User: How can a nanobody grip a surface where exposed nonpolar side chains sit among glutamates and bare backbone groups? The target is a cupin domain protein from Oceanobacillus.

Target sequence: MKLFRFDKEVGTHVSRYESDFWLSRILRTENANLQISCMHLDVDGVIGLHPATVDQLLLIMEGEGMVTGSEQKETKVSKGEGVFWEAGEWHETKSEKGMTAITIEGKGIDPGTFMKERN

Starting nanobody: ELQLVESGGGLVQAGGSLTVSCAASGRTFSSIIMAWSRQAPGKERELVAGINQKGLTRYADTVKGRFTISRDNAKNTLYLQMNSLKPEDTAMYYCAAYEPIGDASFDYKIYWGQGTQVTVSG

This is the structural model for those sequences.
């Protein structure tokens, strides 16, 4: 399990074309088939323990939760953070207060190319 | 077709140890994600331990530190070493193999063995 950041603070300011925003790049792929989903966890919501089908990136959009991977060390994640699990990695996600997250799933996705590691 | 056969179940006293085995045939074992699950009377089947094709493991919190999952790819055999057994470990233990049928989460076909009974007394 690897942790990443995509919050504004790690972003790059964009002023081209009279723009004014901050860009945090997440993922680039040339040939991967991707599935992208939004997960809605209510209070005490759980994404139950299972092995990842392919490489998986979970992006926390709102709220917070606790995640685990193969090391079985519960780790807090919150808005603007991403969680990466390798294909075949057994993982679980829990949220006491609820959260909204986007998942990106695909073979050979590598968020470490663009995203800053947490810690 | 992938076939899974469990063995090694039995009666054991609380605090004792037992190893259950699962023989796999019909496919290349080394490329398969494997797990042990259990079902106690009146309860749903629950994951006990999993192991992927790279040897990365995961345990249910209730068995972590007491149980060890391992695989022998040369013998096409999955093992579960159970130590410090408790009466609540009493269950039918099932071997499982996870075959991907798509690229999204939860896109597995799960193959099950017939199970082996583990009974912990005392």
């Amino acid at each position: 399990m690897k942790l990443f950041r995509f919050d504004k603070e790690v972003g790059t300011h964009v002023s081209r074309y009279e723009s004014d925003f901050w860009l945090s790049r997440i993922l680039r792929t040339e040939n991967a088939n991707l599935q992208i989903s939004c997960m809605h966890l209510d209070v005490d919501g759980v994404i139950g323990l299972h092995p990842a089908t392919v490489d998986q990136l979970l992006l926390i959009m709102e709220g917070e939760g606790m995640v685990t991977g193969s090391e079985q060390k519960e780790t807090k994640v919150s808005k603007g953070e991403g969680v990466f699990w390798e294909a075949g990695e057994w993982h679980e996600t829990k949220s006491e207060k609820g959260m909204t997250a986007i998942t990106i799933e695909g073979k050979g996705i590598d968020p470490g190319t663009f995203m800053k590691e947490r810690n | 077709e992938l076939q899974l056969v469990e063995s090694g179940g039995g009666l054991v006293q609380a605090g004792g140890s037992l190893t259950v085995s699962c023989a796999a045939s019909g496919r290349t074992f080394s490329s398969i994600i494997m797990a042990w699950s259990r079902q106690a009377p009146g309860k749903e089947r629950e994951l006990v331990a999993g192991i992927n094709q790279k040897g990365l493991t995961r345990y249910a919190d209730t068995v972590k530190g007491r149980f060890t999952i391992s695989r022998d790819n040369a013998k096409n055999t999955l093992y579960l070493q159970m130590n410090s057994l408790k009466p609540e470990d009493t269950a039918m233990y099932y071997c499982a193999a996870y075959e991907p049928i798509g690229d999204a989460s939860f896109d597995y076909k799960i193959y099950w063995g017939q199970g082996t009974q583990v009974t912990v007394s005392g």

Advisor: It has to cover the nonpolar patch while accommodating its polar surroundings. Initially, binder Ile33, Ala35, Leu47, Arg58 and Tyr98 gather around target Trp90, while CDR3 reaches target Thr53 and Glu105. Numbering is sequential along each chain, without an antibody scheme. All structures and outcomes here are computed predictions, with no laboratory measurement behind them.

User: Would D103L make a stronger or weaker candidate than the start?

Advisor: Stronger, the predictions suggest. In CDR3, Asp103 rests against target Val54. Leucine adds target Asn33, Leu34 and Gln35, plus a backbone hydrogen bond to Thr53. This partly nonpolar patch probably suits a hydrocarbon better than a carboxylate. This candidate becomes the reference, the running best on which mutations are made and judged.

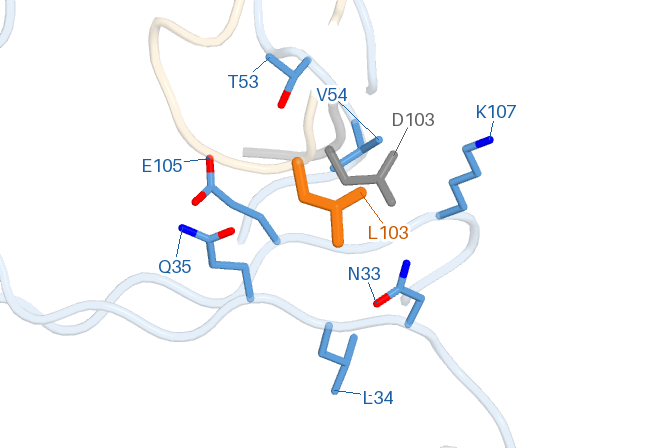
D103L, with the old side chain gray, the new one orange, and target residues including Leu34, Gln35 and Val54 blue. In every panel, a dashed line is a polar contact in that particular model; some don't hold up in repeat predictions, and the text doesn't count them.

User: What does K54V do to binding?

Advisor: Decline, as modelled. Lys54 in CDR2 only grazes target Glu86, and valine makes no lasting contact. Binder Leu56 also loses target Glu86 and Glu89. A positive charge may be useful near these acids, so Lys54 stays.

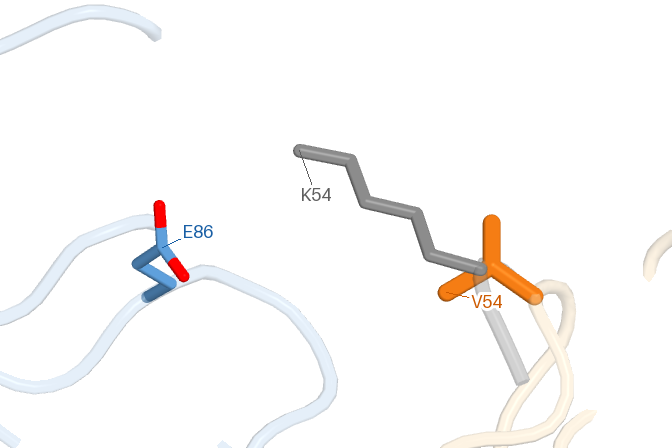
K54V beside target Glu86.

User: Is A104N likely to hurt the interaction?

Advisor: No, predicted binding stays about the same. Binder Ala104 only brushes the target, whereas asparagine hydrogen-bonds to target Glu105 and, through backbone, Thr53. Those bonds may merely repay the cost of shedding water. The reference keeps alanine.

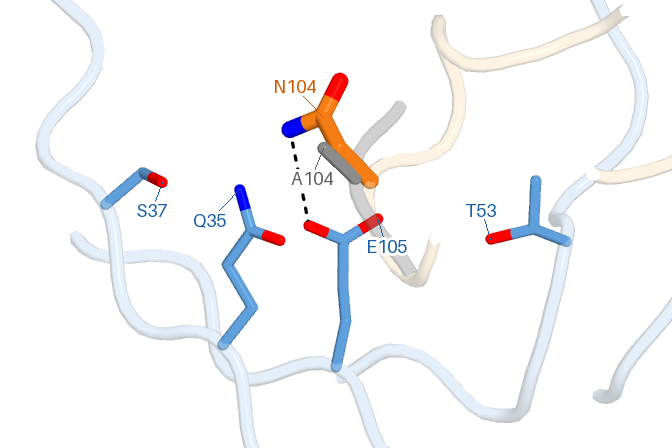
A104N with target Gln35, Thr53 and Glu105.

User: Would N52S bind more strongly or more weakly?

Advisor: More strongly, by prediction. Both residues lie against target Gly88, but with serine, binder Thr57 gains a backbone hydrogen bond to target Ser70. The smaller side chain may let CDR2 settle closer. N52S joins D103L in the reference.

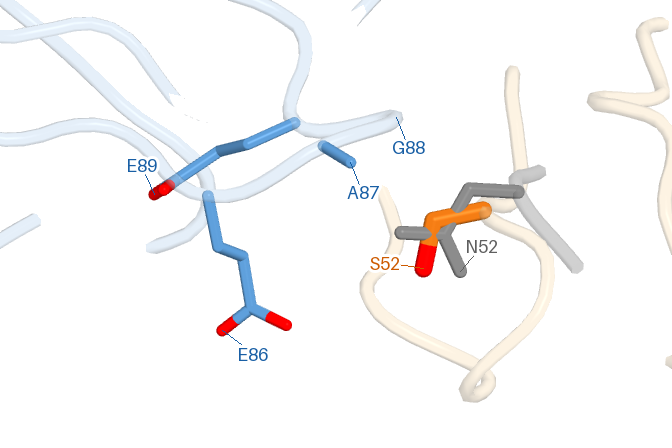
N52S near target Glu86, Ala87, Gly88 and Glu89.

User: Sum up the effect of I32F.

Advisor: Improvement, as computed. Neither residue at this CDR1 position holds a target contact. Elsewhere, binder Leu103 gains packing against target Gln35, and binder Ser105 loses its hydrogen bond to target Gln56. These shifts don't clearly explain the gain. I32F is carried forward.

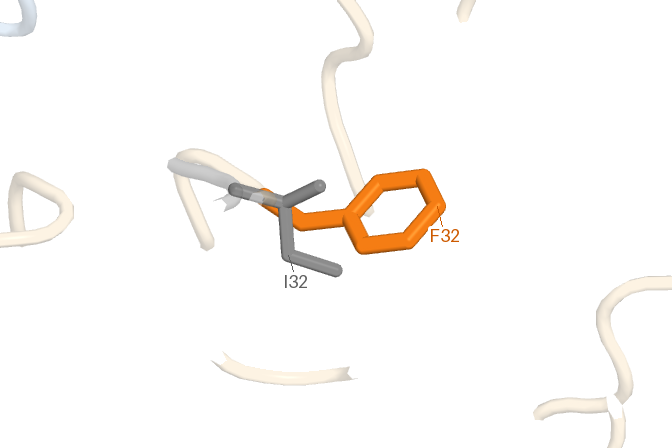
I32F, with no target residue close enough to draw.

User: Should I expect G50V to hurt binding?

Advisor: Yes, the predicted loss is large. Binder Gly50 scarcely reaches target Trp90. Valine presses against that ring, but binder Ala35 loses it, binder Leu47 loses target Leu49, and binder Thr57 loses its bond to target Ser70. The added bulk probably props the surfaces apart. Glycine stays.

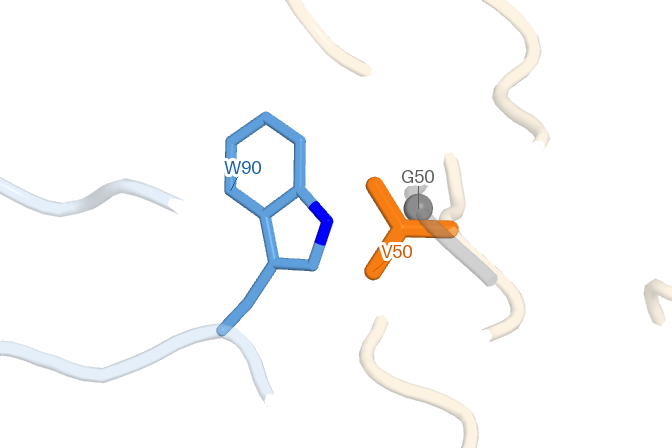
G50V beside target Trp90.

User: Is L56D a stronger or weaker candidate?

Advisor: Much weaker, according to the prediction. Leu56 in CDR2 lies across target Ser70, Glu86 and Glu89. Aspartate gives up that packing and brings a negative charge near Glu86, so lost fit and repulsion plausibly both contribute. The reference is unchanged.

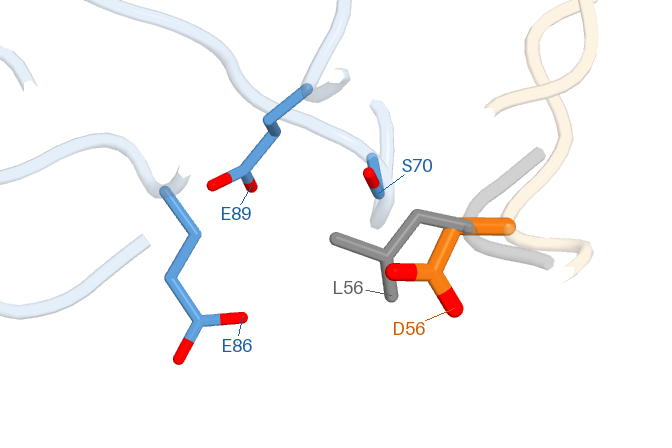
L56D with target Ser70, Glu86 and Glu89.

User: What is the binding consequence of F106R?

Advisor: None, or nearly none, is predicted. Phe106 in CDR3 touches target Ile47 and His50, while arginine keeps only His50. Binder Ser105 trades a hydrogen bond to target Glu105 for one to His50. The aromatic ring seems dispensable, though the reference retains it.

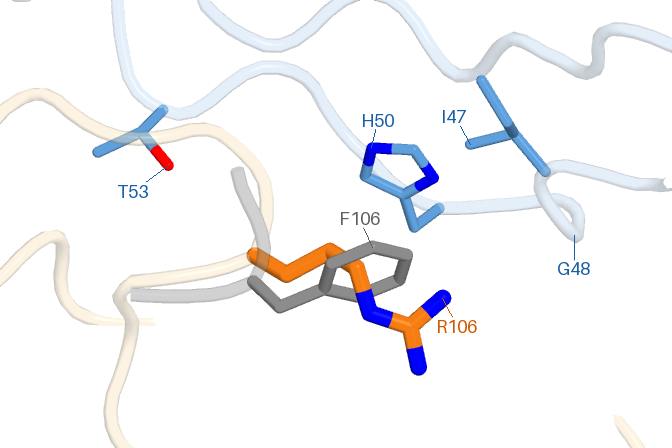
F106R with target Ile47 and His50.

User: Is G50Y likely to harm the interaction?

Advisor: Yes, severely, in the model. Tyrosine meets target Trp90 more fully than glycine does, but binder Ala35, Leu47 and Thr57 lose the same contacts as with valine. Two such different shapes behaving alike suggest there is too little room, so Gly50 remains.

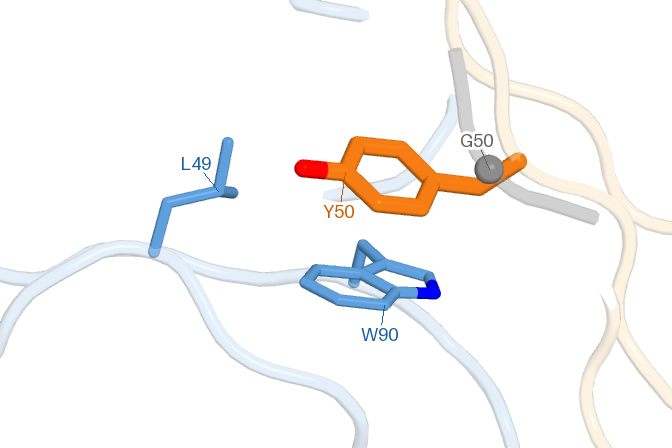
G50Y with target Leu49 and Trp90.

User: Would R58E strengthen or weaken binding?

Advisor: Weaken it greatly, the model suggests. Arg58 in CDR2 lies against target Leu49, Gln72 and Trp90, hydrogen-bonding to Thr68 and the backbones of Gly69 and Trp90. Glutamate still touches Trp90 and bonds to target Ser70, but loses the rest. It presumably cannot replace a long hydrogen-bond donor on this acidic surface. Arginine stays.

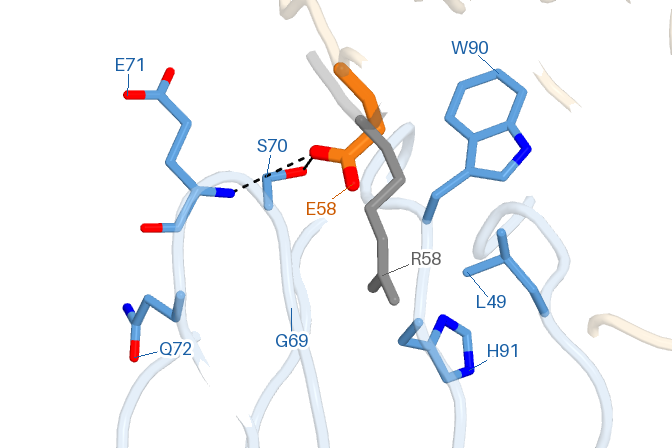
R58E with target Leu49, Gly69, Ser70, Gln72 and Trp90.

User: Give me a verdict on the effect of S52K.

Advisor: Decline, and a steep one, by prediction. Lysine keeps serine's contact with target Gly88, adding a salt bridge to Glu86 and a hydrogen bond to Ala87's backbone. However, binder Arg58 loses its bond to the backbone of target Trp90. Accommodating the longer chain may cost more than the new bonds return. Ser52 is retained.

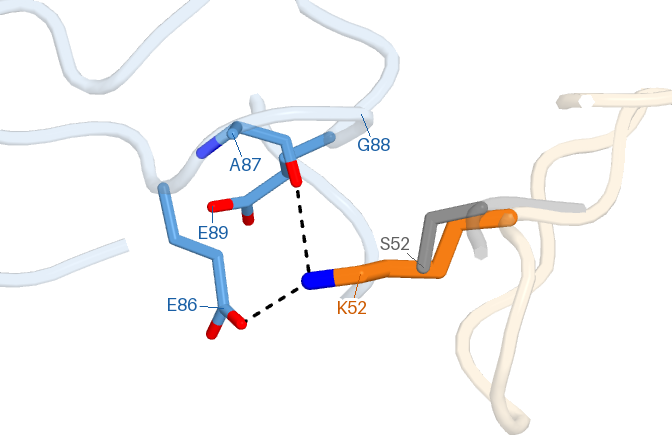
S52K with target Glu86, Ala87 and Gly88.

User: Would I33L hurt the interaction?

Advisor: Yes, a large loss is expected. Both isomers at this CDR1 position touch target Pro51, Gly88 and Trp90, so the local contacts don't explain it. Binder Thr57 loses its bond to target Ser70 and binder Leu103 leaves target Val54, hinting that different branching shifts how the nanobody sits. Ile33 stays.

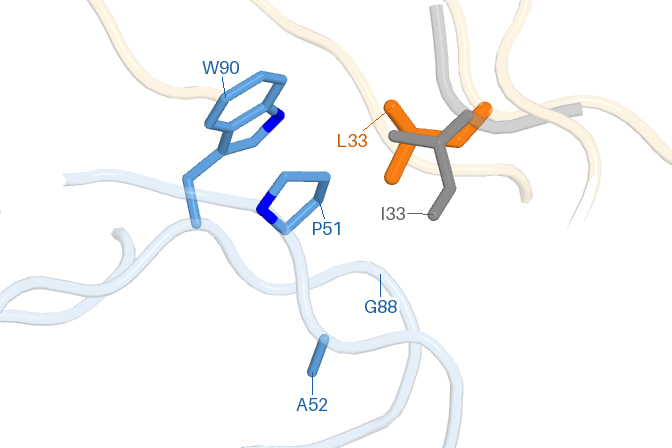
I33L with target Pro51, Gly88 and Trp90.

User: Does S52H give a stronger or weaker candidate?

Advisor: Far weaker, as modelled. Histidine keeps target Gly88 and bonds to Ala87's backbone, but binder Leu56 loses target Glu86 and binder Thr57 loses target Ser70. Together with asparagine and lysine, this suggests the position needs a small residue. The reference keeps serine.

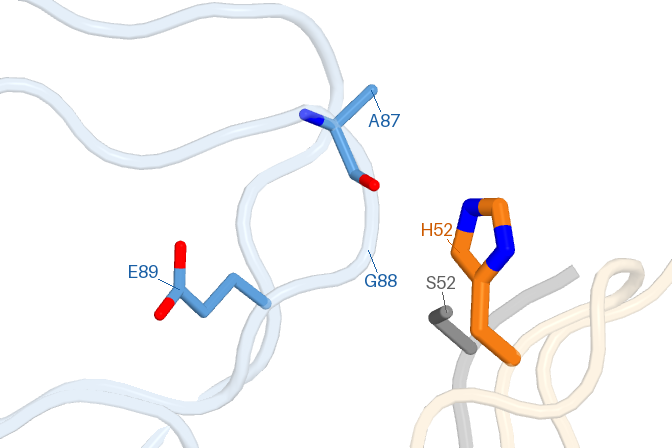
S52H with target Ala87, Gly88 and Glu89.

User: Describe the consequence of R58K.

Advisor: Decline, the prediction says. Lysine preserves the charge and the bonds to target Thr68 and Gly69, but not the one to Trp90's backbone. Target Gln72 also loses contact with binder positions 58, 59 and 64. Arginine's broad, flat tip apparently offers more than charge, and it stays.

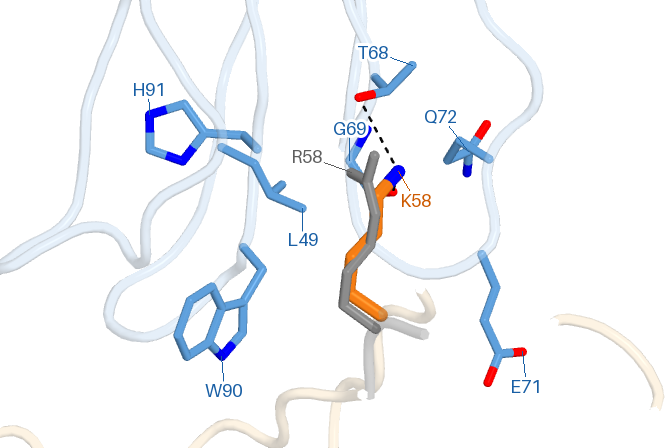
R58K with target Thr68, Gly69, Gln72 and Trp90.

User: Is R58S likely to impair binding?

Advisor: Yes, it is predicted to. Serine touches target Trp90 and hydrogen-bonds to Gln72, but lacks arginine's bonds and its contact with target Leu49, probably for want of reach. The drop is milder than with glutamate, perhaps because serine brings no negative charge. Binder Arg58 remains.

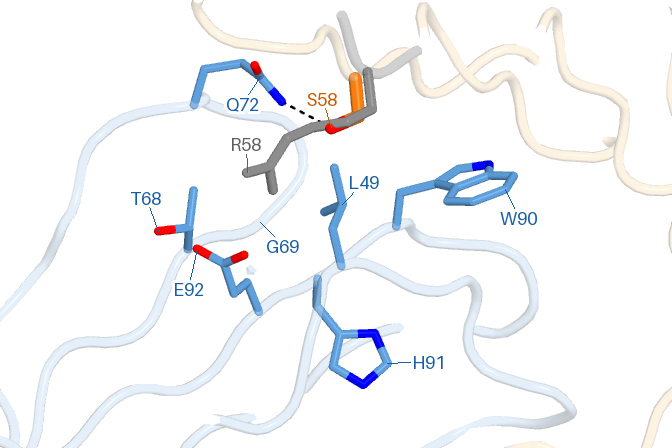
R58S with target Leu49, Thr68, Gln72 and Trp90.

User: Would Y108I be a stronger or weaker binder?

Advisor: Weaker, as computed. Tyr108 in CDR3 spans target Pro51 and Thr53, whereas isoleucine reaches only Thr53. Binder Phe106 also loses target His50. Aromatic rings often stack well on proline, which may explain the preference. Tyrosine is kept.

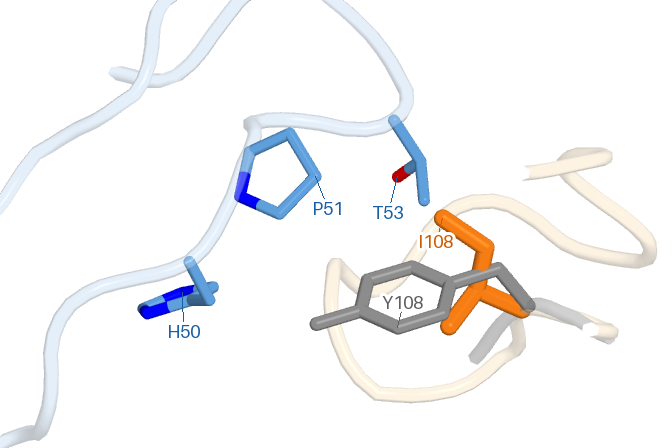
Y108I with target His50, Pro51 and Thr53.

User: Which word describes the effect of L56I?

Advisor: Decline, predicted to be large. Of leucine's target partners Ser70, Glu86 and Glu89, isoleucine keeps only Glu86. As with aspartate, binder Thr57 loses its bond to target Ser70. Shape therefore seems to matter beyond nonpolar character. Binder Leu56 stays.

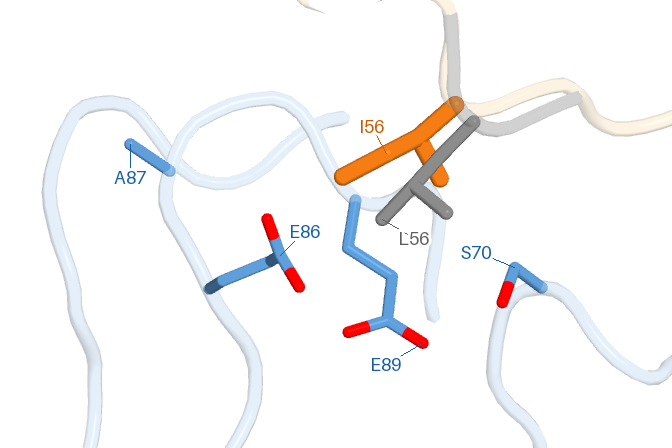
L56I with target Ser70, Glu86 and Glu89.

User: Is Y59L likely to hurt?

Advisor: No, modelled binding is about the same. Binder position 59 bonds to target Gln72 through backbone, which leucine supplies too, probably explaining the tolerance. Binder Lys64 loses target Gln72 and binder Arg58 loses its bond to target Trp90, so losing that bond is not always costly. The reference keeps Tyr59.

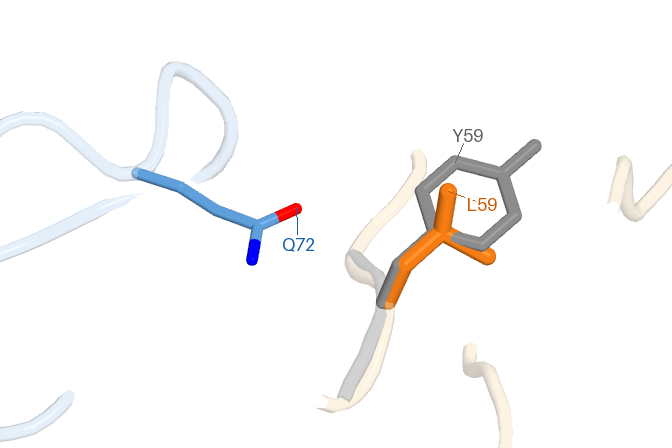
Y59L beside target Gln72.

User: Which candidate ranks best overall?

Advisor: D103L+N52S+I32F, which is predicted to bind far better than the start, with a confidently modelled interface.

Its sequence: ELQLVESGGGLVQAGGSLTVSCAASGRTFSSFIMAWSRQAPGKERELVAGISQKGLTRYADTVKGRFTISRDNAKNTLYLQMNSLKPEDTAMYYCAAYEPIGLASFDYKIYWGQGTQVTVSG

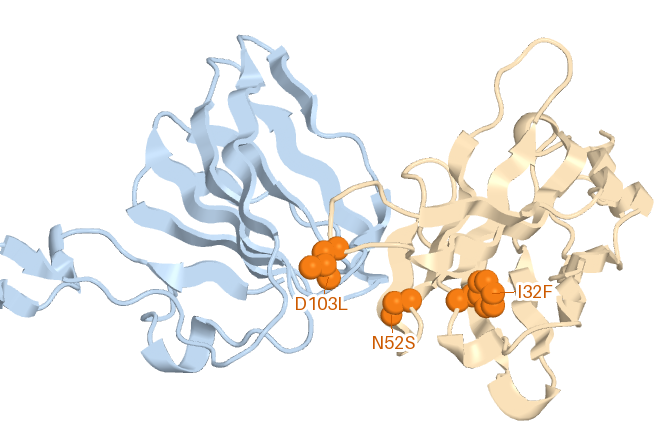
The whole complex, with the target pale blue, the binder pale orange and the side chains of D103L+N52S+I32F as orange spheres.

User: What does this target want from a binder?

Advisor: The predictions favor a closely fitted nonpolar cover over target Leu49, Pro51 and Trp90, supplied by binder Ile33, Ala35, Leu47, Tyr98 and Tyr108, with Gly50 leaving room. Isoleucine's shape at 33 and the ring at 108 appear important, while the roles of 35, 47 and 98 rest on contacts alone.

In CDR2, they favor small serine at 52, lysine over valine at 54, leucine at 56 and arginine, with its several hydrogen bonds, at 58. Leucine is preferred to aspartate at binder position 103, and phenylalanine helps at 32 for unclear reasons. Binder positions 59, 104 and 106 tolerate the one substitution tried at each.

They argue against bulk at binder positions 50 and 52, acids at 56 and 58, and even conservative swaps at 33, 56 and 58. On this surface, an added contact seems worth little if it disturbs the fit of neighboring residues.